Researcher: The target is large ribosomal subunit protein uL23 from the Microgenomates group.

Target sequence: MNRDIIIAPLISEKSMNNAGLGKFTFKVSKKADKKQIKKEIEERFKVDVLSVATTIIKGKKRRFGAKRIEVALPSFKKAIVKLKPGQKIDLFDASQDQSQTR

Starting minibinder: GSEEEMRLLDRILQRHQDEFDDLMFDIQMELGDESPEEADRINDRENERMYDRVDREIEEELRRRNQ

The two are predicted to dock like this:
């Protein structure tokens, strides 16, 4: 199966601030549960995940503007993982992350 | 125009999604894994409330700009 459980990091000013607190945010497969997310993050980034929270953003059809244009907002699942203190995922702060020596 | 509305939607939606994410994280840490049905129920309710707030805020801003 060539399916990825972790689809992409979610990079925003908020998620980068959370990264400073040891919380890292990802867009994940809607079918993924917390155990799968934990395992995949630990294997891919070689970190220790202490806890996982998941939320589902349910899409919604909206009508706005004078033409009453209908827009479908997509559904997706987010995961926020908390790592062992001192561990980081470089995708969230690569410009400041020069602490990796190898 | 609809392009202006889409940009406004994106900004307002992003801010409310950030607030939603903070709320849900705290709730899930308090609930733990022992109450998955309650967590799902809260997620559904708070997601709908988020969209209601977004809709109201967009309508108000468009009204102000089209005065």
């Amino acid at each position: 199966m060539n399916r990825d459980i972790i689809i992409a990091p979610l990079i925003s000013e908020k998620s980068m601030n959370n990264a400073g607190l040891g919380k890292f945010t990802f867009k994940v497969s809607k079918k993924a549960d917390k155990k799968q997310i934990k395992k995949e993050i630990e294997e891919r980034f070689k970190v220790d995940v202490l806890s996982v929270a998941t939320t589902i953003i349910k899409g919604k059809k909206r009508r706005f503007g004078a033409k009453r244009i209908e827009v479908a907002l997509p559904s997706f699942k987010k995961a926020i993982v908390k790592l062992k203190p001192g561990q980081k995922i470089d995708l969230f702060d690569a410009s400041q992350d020069q602490s990796q020596t190898r | 125009g609809s392009e202006e509305e889409m940009r406004l939607l994106d900004r307002i939606l992003q801010r409310h999604q950030d607030e939603f994410d903070d709320l849900m994280f705290d709730i899930q840490m308090e609930l733990g894994d022992e109450s998955p049905e309650e967590a799902d129920r809260i997620n559904d309710r708070e997601n709908e409330r988020m969209y209601d707030r977004v809709d109201r805020e967009i309508e108000e801003e468009l009204r102000r700009r089209n005065q």

Modeller: All structures and outcomes here are computed predictions, plausible but not confirmed by measurement.

Researcher: The first trial is Ile58→Phe in the binder's second helix, where isoleucine has no lasting contact with the target. What happens?

Modeller: The modelled interaction gets much stronger. Phe58 rests against target Phe64, Gly65 and Ile69, probably because its larger ring reaches a surface that isoleucine cannot. The mutation is carried forward.

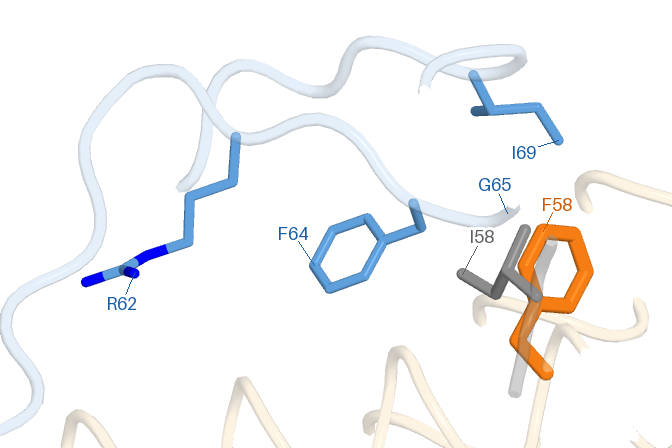
Ile58→Phe, with the old side chain gray, the new one orange, and target Arg62, Phe64, Gly65 and Ile69 blue. Dashes in these pictures mark polar contacts in a single prediction; the text goes by what most predictions agree on, which may be fewer bonds.

Researcher: In the first helix, binder Gln28 touches target Ala53 and hydrogen-bonds to Lys34 and the Thr54 backbone. What does Gln28→Phe do?

Modeller: It makes the modelled interaction much weaker, and no reliable bound arrangement emerges. Phenylalanine cannot supply those hydrogen bonds, which may be why.

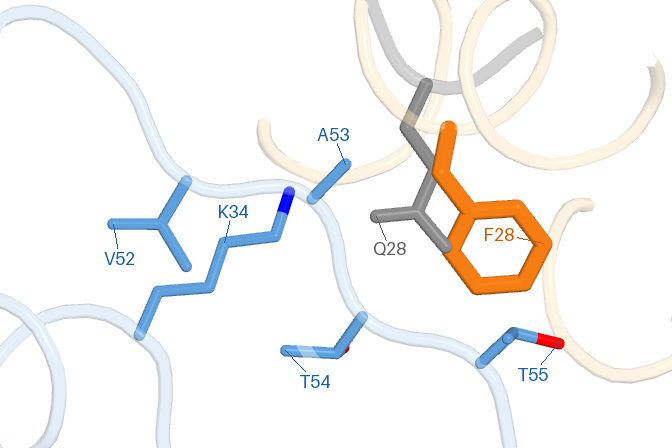
Gln28→Phe, with target Lys34, Ala53 and Thr54.

Researcher: And Asp21→Leu with Leu62→Phe? Binder Asp21 forms a salt bridge with target Lys78 and a hydrogen bond with Thr55, while binder Leu62 has no regular contact.

Modeller: The predicted interaction is far weaker, leaving the binder's placement uncertain. Losing aspartate's polar links is a plausible cause, though the two mutations cannot be separated.

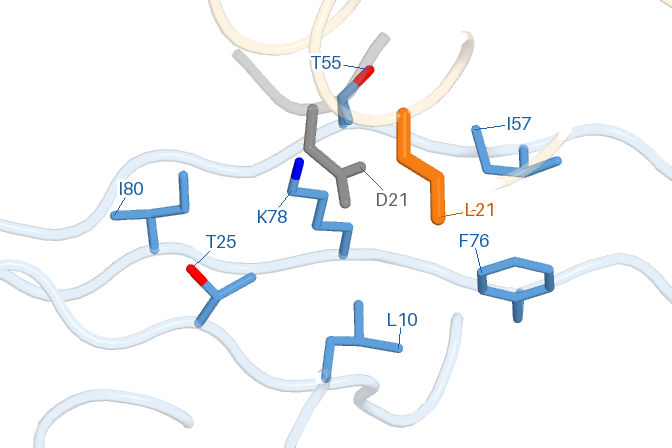
Asp21→Leu, with target Thr55, Lys78 and Ile80.

Researcher: Gln28→Leu replaces the amide that bonds to target Lys34 and Thr54, and Leu62→Gln changes a position off the interface. How does that pair fare?

Modeller: The modelled interaction weakens sharply, with no convincing complex. Leucine is close to glutamine in size, so missing hydrogen bonds may matter more than bulk, but Gln62 could contribute.

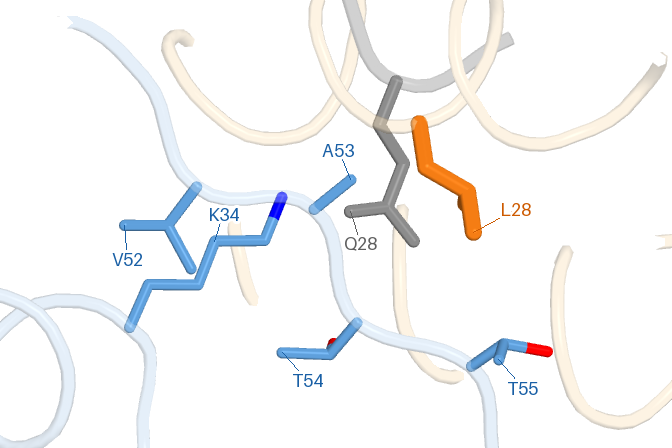
Gln28→Leu, with target Lys34, Ala53 and Thr54.

Researcher: Asp44, in the binder's second helix, lies against target Lys58 and pairs with its charge. What about Asp44→Tyr?

Modeller: A much weaker modelled interaction follows, and the binder has no dependable position. Tyrosine could lie along a lysine, but that apparently cannot substitute for the salt bridge.

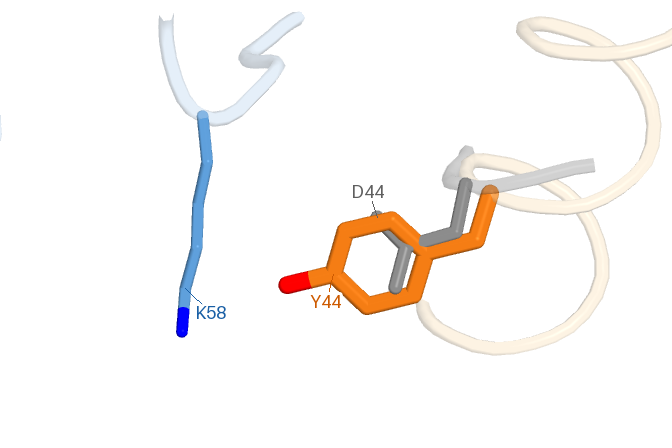
Asp44→Tyr, with target Lys58.

Researcher: Gln28→Asn shortens the side chain reaching target Lys34 and Thr54, while Asp44→Asn neutralizes the partner of target Lys58. What do they do together?

Modeller: They greatly weaken the modelled interaction, and no clear binding mode remains. Reach at position 28, charge at 44, or both may be needed.

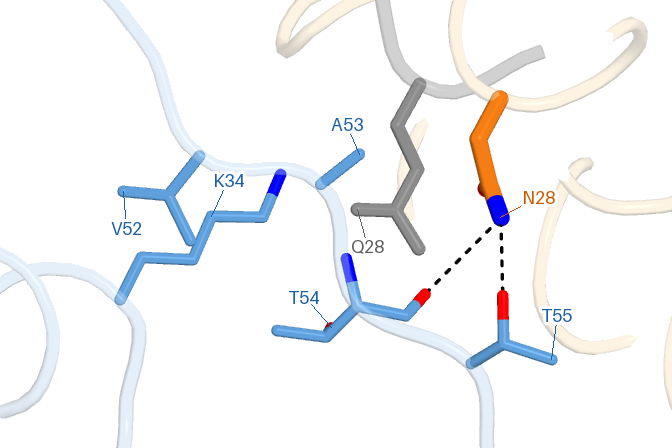
Gln28→Asn, with target Lys34, Ala53 and Thr54.

Researcher: Next comes Gln28→Asp, again facing target Lys34 and Thr54, with Tyr51→Val. That second-helix tyrosine lies against target Gly59, Arg62, Phe64 and Leu73.

Modeller: The computed interaction gets much weaker, without a trustworthy placement. Aspartate lacks glutamine's reach and hydrogen-bond donor, and valine covers less surface than tyrosine. Either could be responsible.

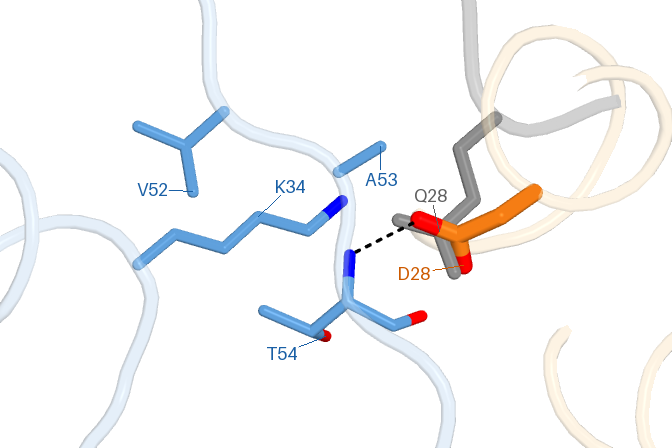
Gln28→Asp, with target Lys34, Ala53 and Thr54.

Researcher: Binder Glu48, also in the second helix, forms a salt bridge with target Arg62. What follows from Glu48→Ala?

Modeller: The modelled interaction becomes far weaker. Ala48 makes no lasting contact, and binder Asn47 and Tyr51 lose their packing against target Lys58 and Gly59, respectively. The bridge may help hold that whole target segment close.

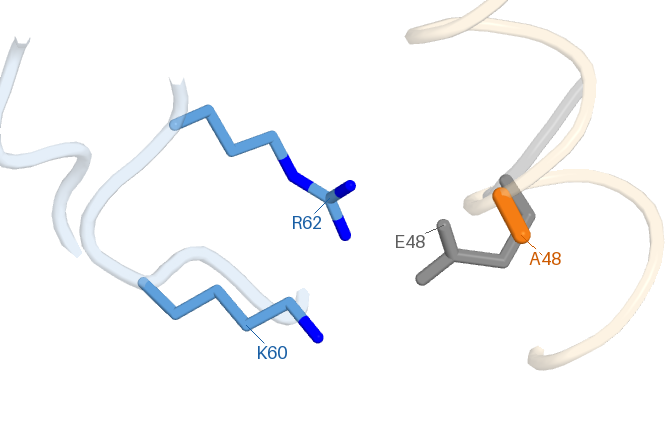
Glu48→Ala, with target Lys60 and Arg62.

Researcher: How about Asp21→Gly with Glu59→Met? Asp21 bonds to target Thr55 and Lys78, whereas Glu59, in the second helix, only grazes target Gly65 and Ala66.

Modeller: Together they leave the predicted interaction much weaker. Met59 settles against target Gly65, but Gly21 hardly reaches Thr55, Lys78 or Ile80. Binder Asp18 now pairs with Lys78, apparently without compensating. Glycine may also loosen the helix, though neither mutation is tested alone.

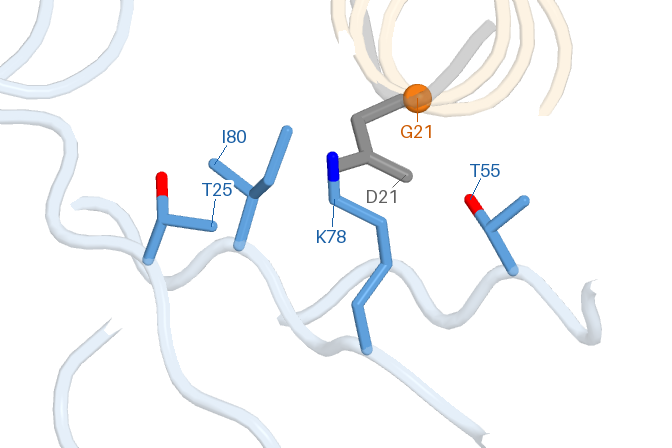
Asp21→Gly, with target Thr55, Lys78 and Ile80.

Researcher: Gln14→Asn alters a first-helix residue with no stable contact, and Glu48→Asp shortens the partner of target Arg62. What is the result?

Modeller: There is a large weakening of the modelled interaction. Asn14 stays off the target and Asp48 keeps the salt bridge, while binder Tyr51 loses target Gly59. The shorter acid might shift that region, but the contacts do not explain so large an effect.

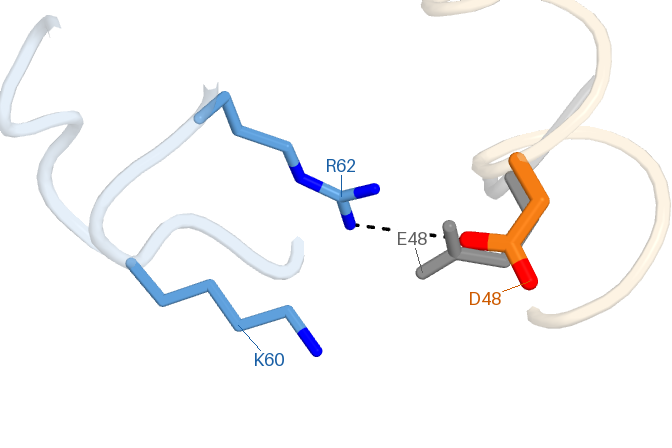
Glu48→Asp, with target Lys60 and Arg62.

Researcher: Binder Asp18, in the first helix, sits against target Lys14. What does Asp18→Glu change?

Modeller: The modelled interaction gets far weaker, and the complex is no longer well defined. Since the charge is unchanged, the extra length may fit poorly here.

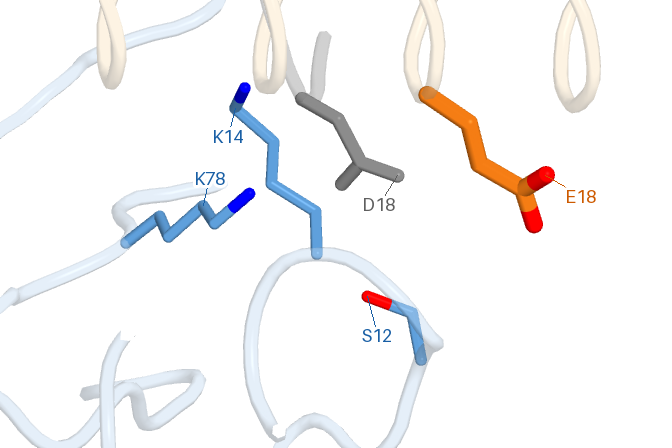
Asp18→Glu, with target Ser12, Lys14 and Lys78.

Researcher: Its neighbor Gln17 only brushes target Ile57 and Lys78. And Gln17→Tyr?

Modeller: The predicted interaction weakens greatly. Tyr17 lies against target Ile57, and binder Glu48 gains a bridge to target Lys60. However, binder Asn47 loses packing with target Lys58, and binder Tyr51 trades target Gly59 and Phe64 for a hydrogen bond to the Lys58 backbone. The new ring may disturb the second helix's fit.

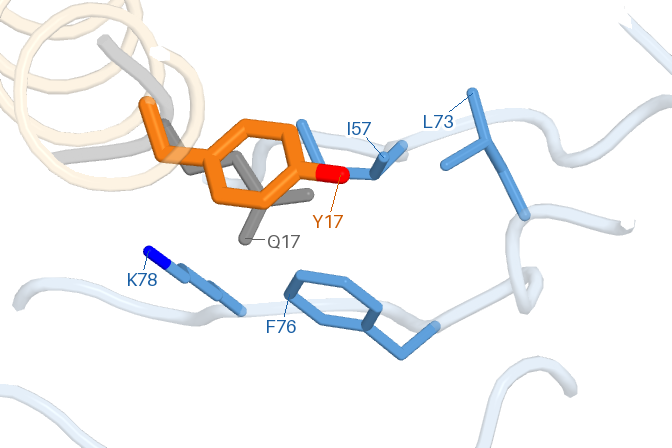
Gln17→Tyr, with target Ile57, Leu73, Phe76 and Lys78.

Researcher: What of Leu13→Ile with Asp55→Asn? First-helix Leu13 skims target Leu73, while second-helix Asp55 touches target Phe64 and hydrogen-bonds to the Gly65 backbone.

Modeller: The modelled interaction gets stronger, so both join Phe58 in the best design so far. Each new residue keeps its predecessor's contacts. Elsewhere, binder Glu48 adds a bridge to target Lys60, and binder Asp44 loses packing with target Lys58. These changes do not clearly explain the gain, and neither mutation can take sole credit.

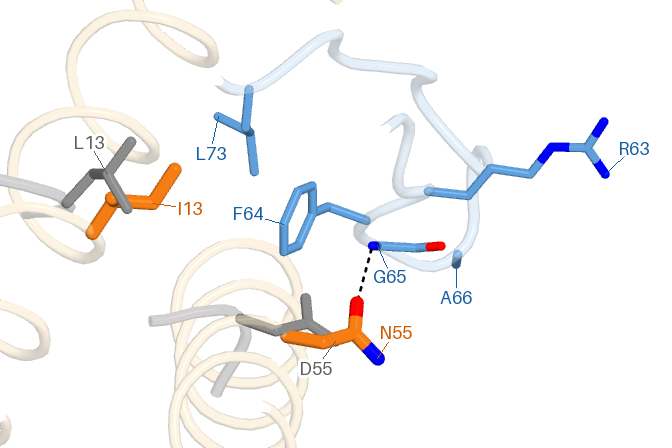
Asp55→Asn and Leu13→Ile, with target Phe64, Gly65 and Leu73.

Researcher: From that design, the next trial combines Tyr51→Glu and Val54→Ile. Both old residues touch target Phe64, and the tyrosine also meets Gly59, Arg62 and Leu73.

Modeller: The result is a far weaker modelled interaction with no reliable docking. Glutamate probably cannot replace the ring's broad packing, although crowding by isoleucine is also possible.

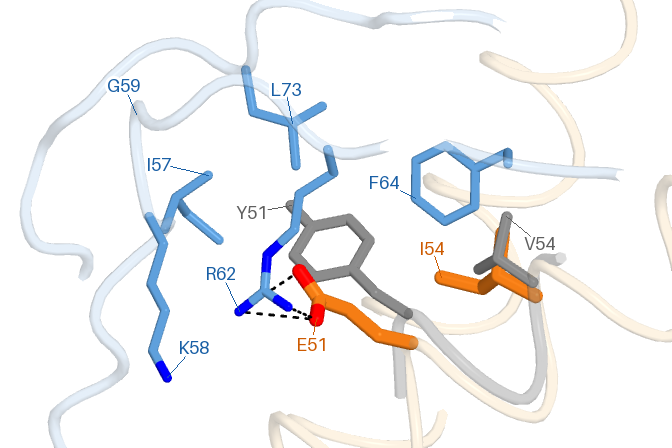
Tyr51→Glu and Val54→Ile, with target Gly59, Arg62, Phe64 and Leu73.

Researcher: Binder Ile13 makes only glancing contact with target Leu73. How does Ile13→Trp fare?

Modeller: With tryptophan, the computed interaction is much weaker and the binder's position is unresolved. There may be too little room for so large a ring.

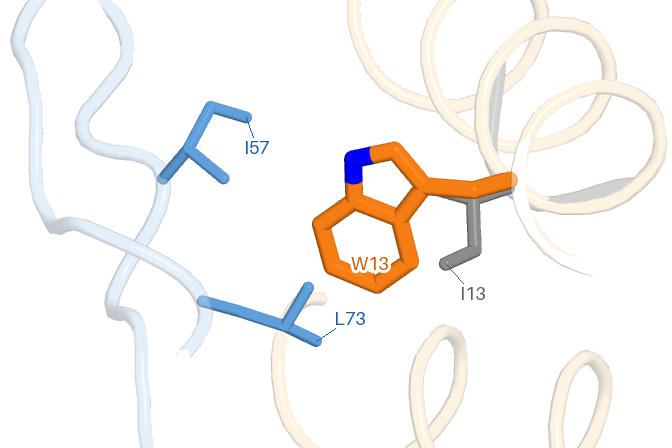
Ile13→Trp, with target Ile57 and Leu73.

Researcher: And Asp18→Gln with Asp21→Thr? The first aspartate touches target Lys14, and the second bonds to target Thr55 and Lys78.

Modeller: The modelled interaction weakens sharply, and no credible complex emerges. Removing two negative charges beside target lysines is a likely reason, though their separate effects are unknown.

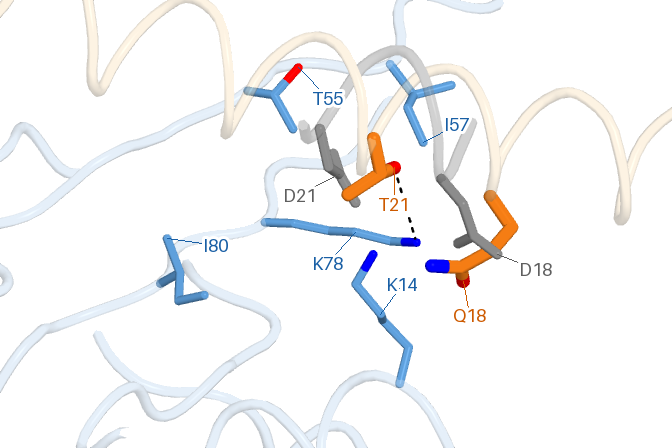
Asp21→Thr and Asp18→Gln, with target Lys14, Thr55 and Lys78.

Researcher: Which design is best overall?

Modeller: The one carrying Ile58→Phe, Leu13→Ile and Asp55→Asn, whose modelled interaction is much stronger than the starting design's.

Final sequence: GSEEEMRLLDRIIQRHQDEFDDLMFDIQMELGDESPEEADRINDRENERMYDRVNREFEEELRRRNQ

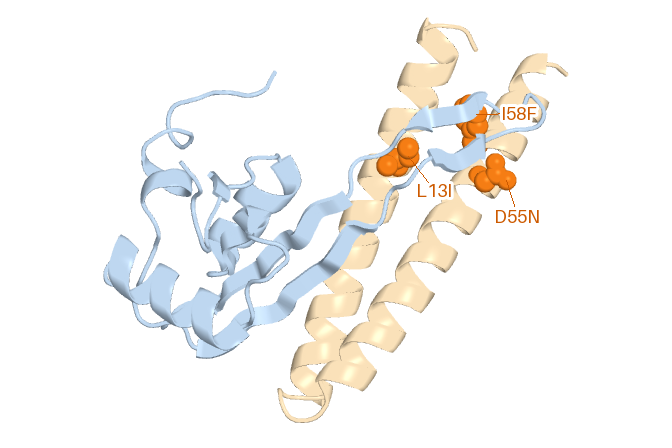
The final complex, with the target pale blue, the binder pale orange, and the changed side chains Ile13, Asn55 and Phe58 as orange spheres.

Researcher: What does this target want from a binder?

Modeller: The predictions favor aromatic packing around target Phe64, supplied by binder Phe58 and Tyr51, with Val54 and Asn55 alongside. They also favor acids facing the target's basic residues: Asp18 at Lys14, Asp21 at Lys78, Asp44 at Lys58, and Glu48 at Lys60 and Arg62. Binder position 28 does best with glutamine, whose amide reaches target Lys34 and the Thr54 backbone. Binder Phe20 and Phe25 add packing on the target's strands, though no trial varies them.

The predictions argue against removing those acids, changing their length at 18 and possibly 48, or placing large rings at 13, 17, 28 or 44. Added bulk appears most useful at 58, where it reaches new surface without giving up a polar bond.